Designing a minibinder against archaeal A-type ATP synthase subunit E

A lone tryptophan marks this site on subunit E of the archaeal A-type ATP synthase. It sits in a largely helical surface, among leucines, methionines and charged side chains, with a strand nearby.

The target sequence is: MALDSVKMEIDRSAEEAVKAVKAETDAEIARINADADAKIASIRERENKRLEESIARLSRQEISSTELESKKIVLVEKKEILEEAFAATLADLESAPKEKKLAQYKKMVQAAKQAIDKPKAYMSPADSFKAADLDVSEIVKDERITGGLILESEDGSVQVDMQYKTILKTVWDREMKSLSDTLFG

The starting minibinder, 63 residues long, is: SSLERYLDALLDYLTELLKEAEKNGDTEAMRRIMRQAMKTLVIRAIVNGESSSDAAAIIRRRR

Computed backbone of the complex, before any changes:
């Protein structure tokens, strides 16, 4: 009976943690969707205006065979777009509201716990989270970190790098082919 | 998970919008969509624990 009661409490605690993570994650989806919806609406309005301008241009200029030269110019701009998107994305992540950062940092810690039992967290001085908030053994402020966490085992033998710039670079390198195919295909 | 599926669906939608913007030569739209797509990719990586797999590849052993 005492063992069953402890197991029930552990199971309930795990269910509560999953619900909390799911709730925070659902809130993040809603924020992402709202931002995407606003940009989609702006894009649709601009696409309609561009169609009208394109029709007027076509009826006035009768141009279609020189589209190849304009694509060369767009290629240069696509490289610029990728570079600007990287920098802007990193800035967005680093300047995100405290609540979004907290939810992400909790996920980072949970991911690191697959390799580290009781992680110590290195964190930007600009972030104000406490060890209890993140479920880590200790927080060490590190001026070289601009966002995200570096998680380290107690004996220092294992590090898991979860900095925003590291994650973004990994995503960039891994997904660049897919993104490039979308832009250049 | 349901969050993972939501993020995948959002990425699919952003990719379609990016294709439409590219066809129209609308570079301003492409910039905005790409920024959102990259941010969504990072959030997906964090949510899925993909960073733990990549971060495990960055694990440094000290002697």
């Amino acid at each position: 009976m005492a063992l069953d009661s402890v197991k029930m409490e552990i199971d309930r605690s795990a269910e509560e943690a999953v619900k909390a993570v799911k709730a925070e994650t659902d809130a993040e989806i809603a924020r992402i969707n709202a931002d995407a919806d606003a940009k989609i609406a702006s894009i649709r309005e601009r696409e309609n205006k561009r169609l009208e301008e394109s029709i007027a241009r076509l009826s006035r200029q009768e141009i279609s065979s020189t589209e190849l030269e304009s694509k060369k110019i767009v290629l240069v701009e696509k490289k610029e777009i990728l570079e600007e998107a990287f920098a802007a994305t990193l800035a967005d992540l680093e300047s995100a509201p405290k609540e979004k950062k907290l939810a992400q940092y909790k996920k980072m810690v949970q991911a690191a716990k697959q390799a580290i039992d009781k992680p110590k967290a290195y964190m930007s001085p600009a972030d104000s989270f406490k060890a209890a908030d993140l479920d880590v053994s200790e927080i060490v402020k590190d001026e070289r970190i601009t966002g995200g966490l570096i998680l380290e085992s107690e004996d220092g033998s294992v590090q898991v790098d979860m900095q925003y710039k590291t994650i973004l670079k990994t995503v960039w390198d891994r997904e660049m082919k897919s993104l490039s195919d979308t832009l250049f295909g | 998970s349901s969050l993972e599926r939501y993020l995948d669906a959002l990425l699919d939608y952003l990719t379609e919008l990016l294709k439409e913007a590219e066809k129209n030569g609308d570079t301003e739209a492409m910039r905005r969509i790409m920024r959102q797509a990259m941010k969504t990719l990072v959030i997906r990586a964090i949510v899925n624990g993909e960073s733990s797999s990549d971060a495990a590849a960055i694990i440094r052993r000290r002697r």

All structures and outcomes here are a model's predictions, untested at the bench. The binder's second helix initially makes most of the contacts, running from target Glu77 past Trp172 to Lys107. Each round alters the binder, starting from the running best.

In round 1, grafting Glu28 to Asp onto the starting design leaves its predicted grip essentially unchanged. Neither acid on the second helix makes steady target contact. The pose shifts, bringing binder Lys39 against target Asp92 and separating binder Arg44 from target Glu175. The starting design stays.

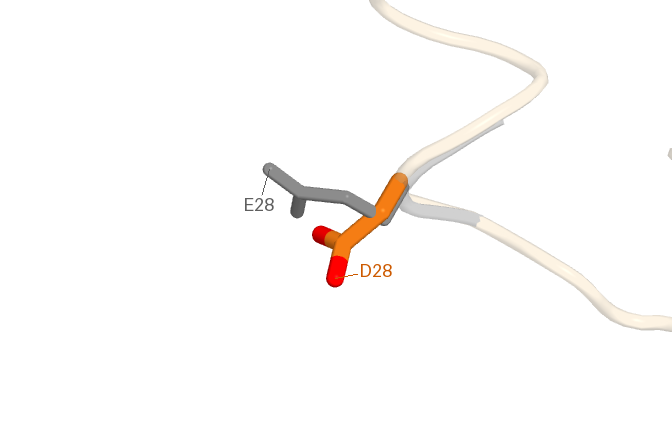
Glu28 to Asp, with no target residue close enough to draw; close-ups show old side chains gray, new ones orange and target residues blue. Only one of the repeated predictions is pictured each time, with dashes for its possible hydrogen bonds; the description keeps to bonds found in a majority of the models.

After round 2's Lys19 to Pro, Ile33 to Val, Arg35 to Tyr and Ile43 to Val, the binder is predicted to hold on more loosely than the running best, and cannot be placed reliably. Lys19 rested on target Thr182, Arg35 formed a salt bridge with target Asp92, and the isoleucines made little or no contact. Proline may disrupt the first helix, and tyrosine lacks arginine's charge, but the blame cannot be divided.

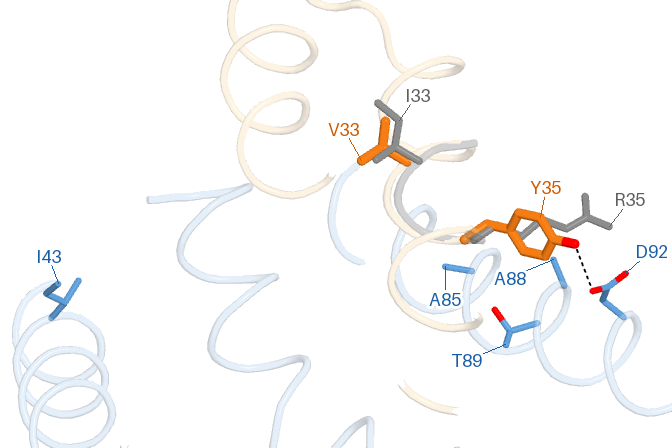
Arg35 to Tyr and Ile33 to Val, with target Ile43, Ala85, Ala88, Thr89 and Asp92.

Round 3's Asp54 to Thr variant is predicted to perform on par with the running best and is not kept. This loop residue trades a salt bridge with target Arg174 for a glancing contact with Thr170 as the pose shifts, so that bridge appears dispensable.

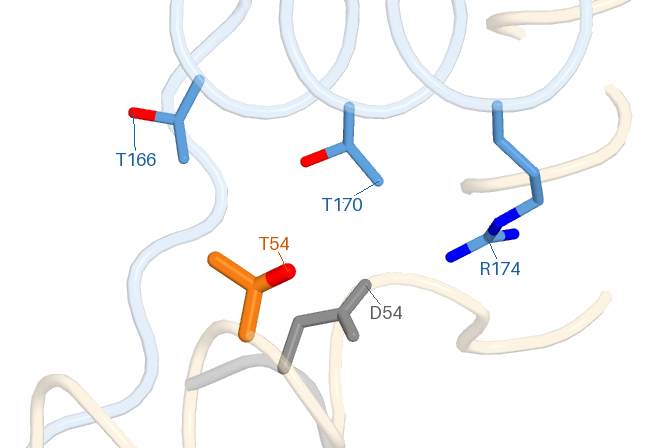
Asp54 to Thr, with target Thr166, Thr170 and Arg174.

Round 4 combines Leu3 to Arg, Leu17 to Ile, Asp26 to Met and Arg35 to Ala. Per the model, binding moves sharply downward, and the pose becomes uncertain. Only Arg35 had steady target contacts, and alanine cannot replace its bridge to target Asp92. The other substitutions could also have disturbed the binder's fold.

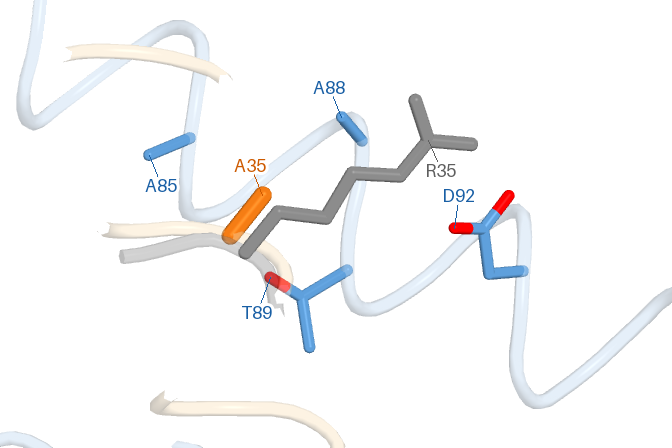
Arg35 to Ala, with target Ala85, Ala88, Thr89 and Asp92.

In round 5, the Ile58 to Asn form is expected to perform on a par with the running best, which stays. The pose shifts, but either loop side chain only brushes target Gln159, probably too lightly for polarity to matter.

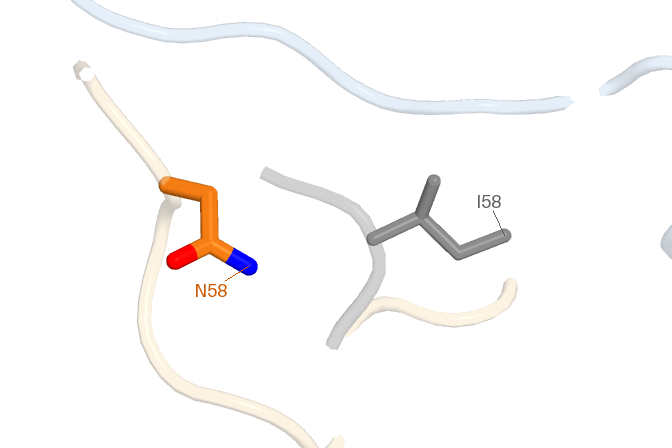
Ile58 to Asn, with no target residue close enough to draw.

In round 6, grafting Leu17 to Phe, Asn24 to Lys, Asp26 to Leu and Arg31 to Tyr onto the running best greatly loosens its predicted grip, leaving no trustworthy pose. Of these, only Arg31 steadily engaged the target, lying against Ile81 and pairing with Glu84. Losing that charge pair is a plausible cause, though it is not tested alone.

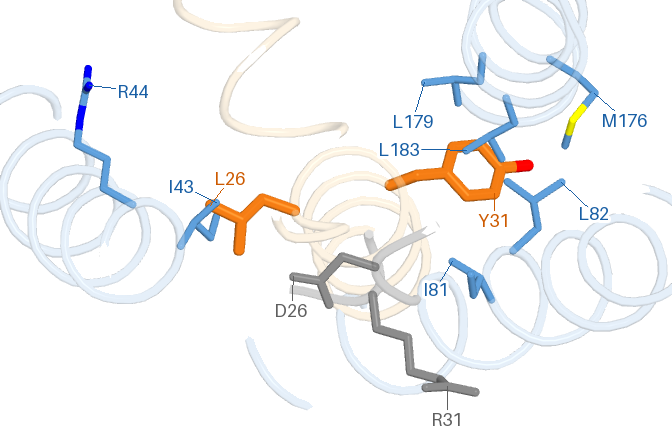
Arg31 to Tyr and Asp26 to Leu, with target residues including Ile81, Leu82, Met176, Leu179 and Leu183.

After round 7's Met38 to Tyr, the modelled binder holds on more loosely than the running best, and its placement is unreliable. Methionine nestled against target Ala85, Thr89 and Trp172 from the middle of the second helix. A rigid ring with a polar tip is probably too much for this mostly nonpolar hollow.

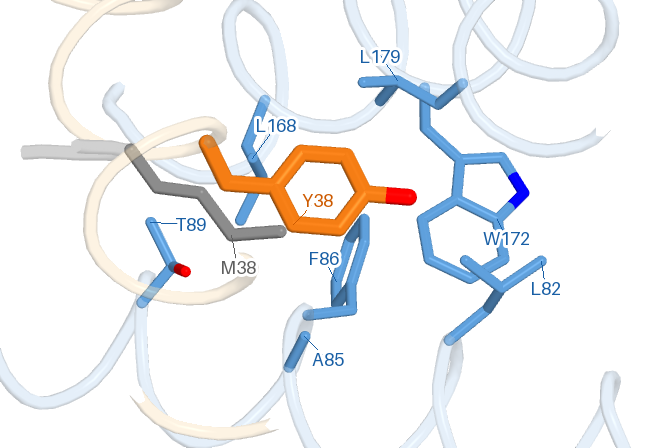
Met38 to Tyr, with target residues including Ala85, Thr89, Trp172 and Leu179.

Round 8's Lys19 to Arg variant is predicted to match the running best and is set aside. On the first helix, lysine leaned on target Thr182, while arginine keeps the charge and only grazes it. A close fit here seems to matter little.

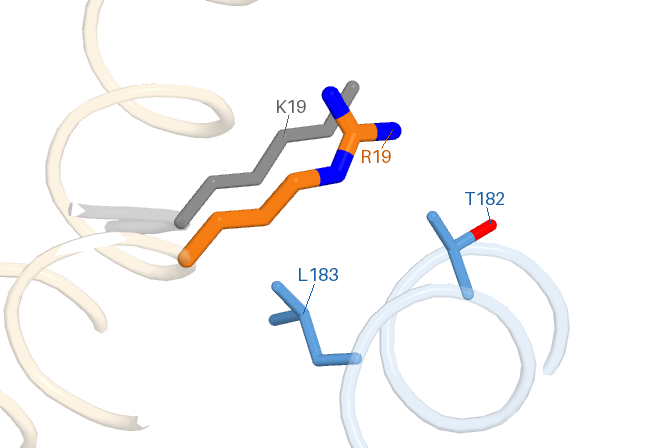
Lys19 to Arg, with target Thr182 and Leu183.

Round 9 tries Leu10 to Val, and per the model, binding moves neither up nor down. Neither first-helix side chain holds a target contact. Elsewhere, binder Arg62 meets target Gln159 and binder Arg44 loses target Glu175. The starting design remains the running best.

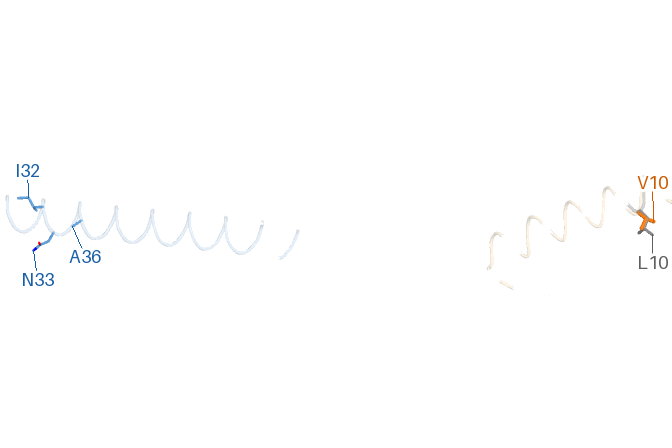
Leu10 to Val, with target Ile32, Asn33 and Ala36.

In round 10, the Glu50 to Ala form is predicted to perform better than the running best. Glutamate, at the end of the second helix, paired with target Arg174. Alanine instead settles against target Lys107 and Gln110, with backbone hydrogen bonds to Gln110 and Gln114. Binder Gly49 also bonds to target Gln114, and binder Ile58 pairs backbones with target Asp161. The small side chain plausibly lets the helix end sit closer, outweighing the lost bridges to target Arg174 and Glu175. Ala50 is carried forward.

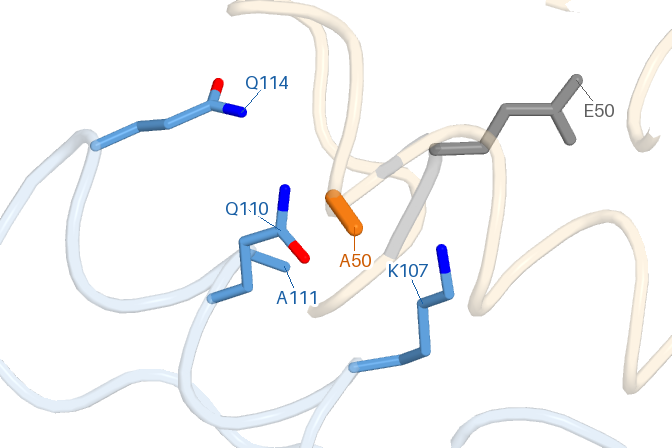
Glu50 to Ala, with target Lys107, Gln110, Ala111 and Gln114.

In round 11, grafting Ala45 to Trp, Gly49 to Asn, Ala50 to Thr and Arg62 to Tyr onto this design loosens its predicted grip. Trp45 presses on target Met162, Ile167 and Val171, where alanine made scant contact, and Asn49 keeps the bond to target Gln114. However, Thr50 loses alanine's backbone hydrogen bonds, and Tyr62, in the binder's strand, exchanges a salt bridge with target Glu152 for a hydrogen bond to Gln159. Either loss might outweigh the added packing. None is kept.

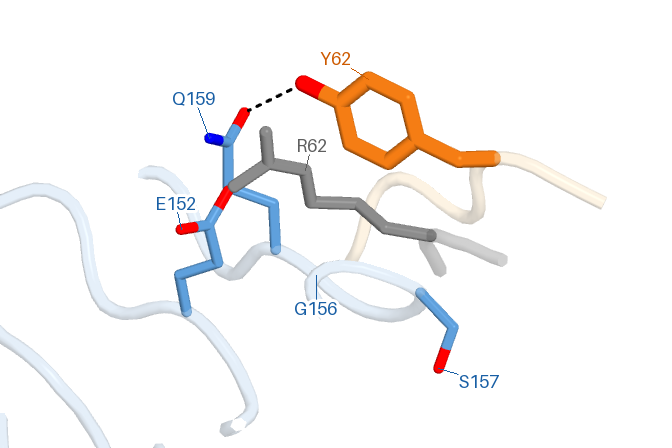
Arg62 to Tyr, with target Glu152, Gly156, Ser157 and Gln159.

After round 12's Thr27 to Lys, the binder is expected to hold on about as tightly as the running best, which stays. At the start of the second helix, threonine already touched target Glu77, and lysine adds a salt bridge to it. Peripheral charge pairs often earn little because water competes for them, which may apply here.

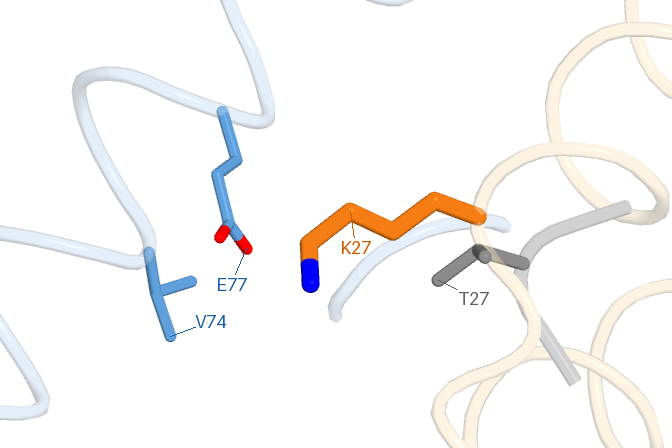
Thr27 to Lys, with target Val74 and Glu77.

Round 13's Ser2 to Thr variant is predicted to perform level with the running best and is dropped. Neither residue at the tip of the first helix steadily touches the target, though the pose shifts and binder Arg35 regains a backbone hydrogen bond to target Thr89.

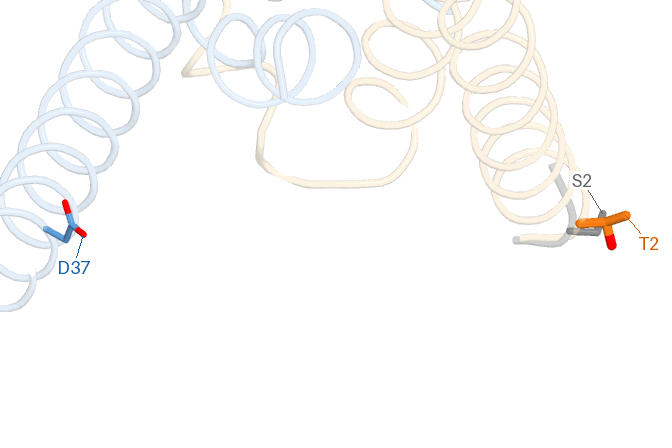
Ser2 to Thr, with target Asp37.

Round 14 tries Met34 to Gln, and per the model, binding falls steeply, with no dependable pose. From the second helix, methionine lay among target Ile81, Leu82, Ala85, Leu179 and Leu183. Glutamine is similar in size, so the likely problem is burying a polar amide in a greasy patch.

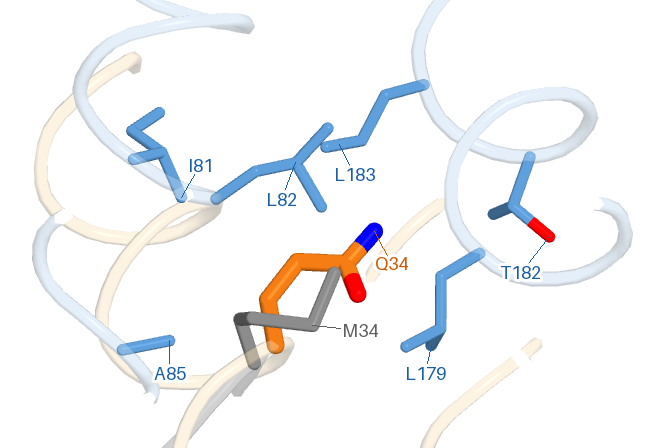
Met34 to Gln, with target Ile81, Leu82, Ala85, Leu179, Thr182 and Leu183.

In round 15, the Met38 to Leu form is predicted to outperform the running best. Leucine keeps methionine's contacts with target Ala85, Thr89 and Trp172 and adds Leu179, while binder Met30 replaces Leu18 against target Leu183. Compact, nonpolar and comfortable in a helix, leucine seems to fill the hollow without tyrosine's bulk. It is carried forward.

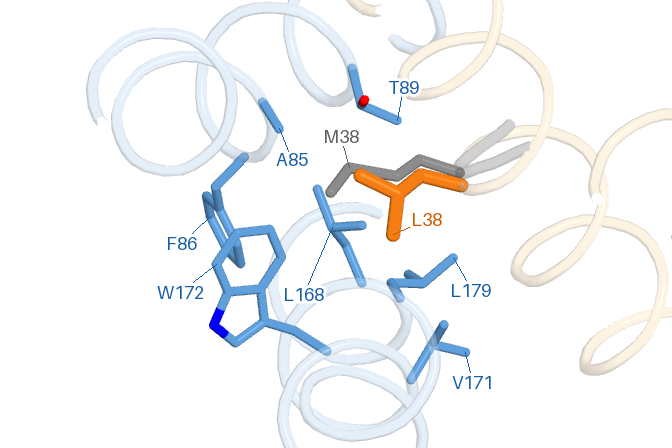
Met38 to Leu, with target residues including Ala85, Thr89, Trp172 and Leu179.

In round 16, grafting Met34 to Leu, Gly49 to Ala, Ile58 to Val and Arg61 to His onto the running best improves its predicted grip. Leu34 stays nonpolar, keeping target Leu179 and exchanging Ile81 and Leu183 for Met176. Ala49 retains the backbone bond to target Gln114. Val58 loses the pairing with target Asp161 and only skims Val160. In the strand, where arginine made faint contact, His61 pairs backbones with target Gln159 and rests on Asp161. All are kept, and none can be credited alone.

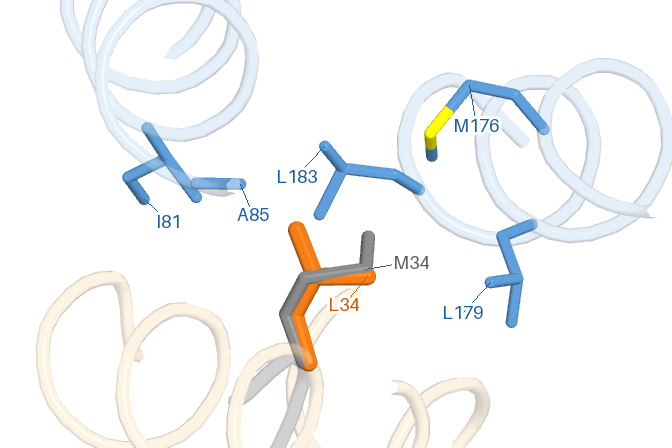
Met34 to Leu, with target Ile81, Ala85, Met176, Leu179 and Leu183.

This design is the overall best, with a confidently modelled interface and far better predicted binding than the start: SSLERYLDALLDYLTELLKEAEKNGDTEAMRRILRQALKTLVIRAIVNAASSSDAAAVIRHRR

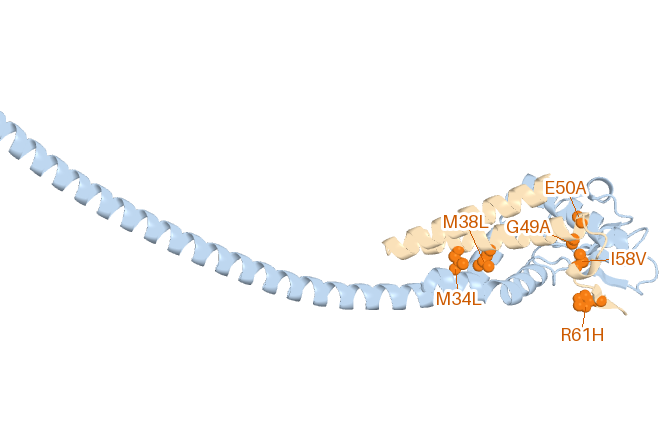
The final complex, target pale blue and binder pale orange, with side chains that differ from the start as orange spheres.

The predictions favor a binder whose second helix presents a nonpolar stripe. Leucines at 34 and 38 cover target Trp172, Met176 and Leu179, and binder Leu41, Val42 and Ile46 continue across target Val171, Leu168, Ile167 and Met108. Alanine suits position 50, where the backbone can reach target Gln110 and Gln114. The best design also pairs its strand with target Gln159 and keeps Arg31 and Arg35 opposite target Glu84 and Asp92, although those arginines were only ever replaced alongside other residues. The clearest things to avoid are a polar side chain like glutamine at 34 and a bulky one like tyrosine at 38. Salt bridges to target Arg174 appear expendable, and adding one from position 27 brings no predicted gain.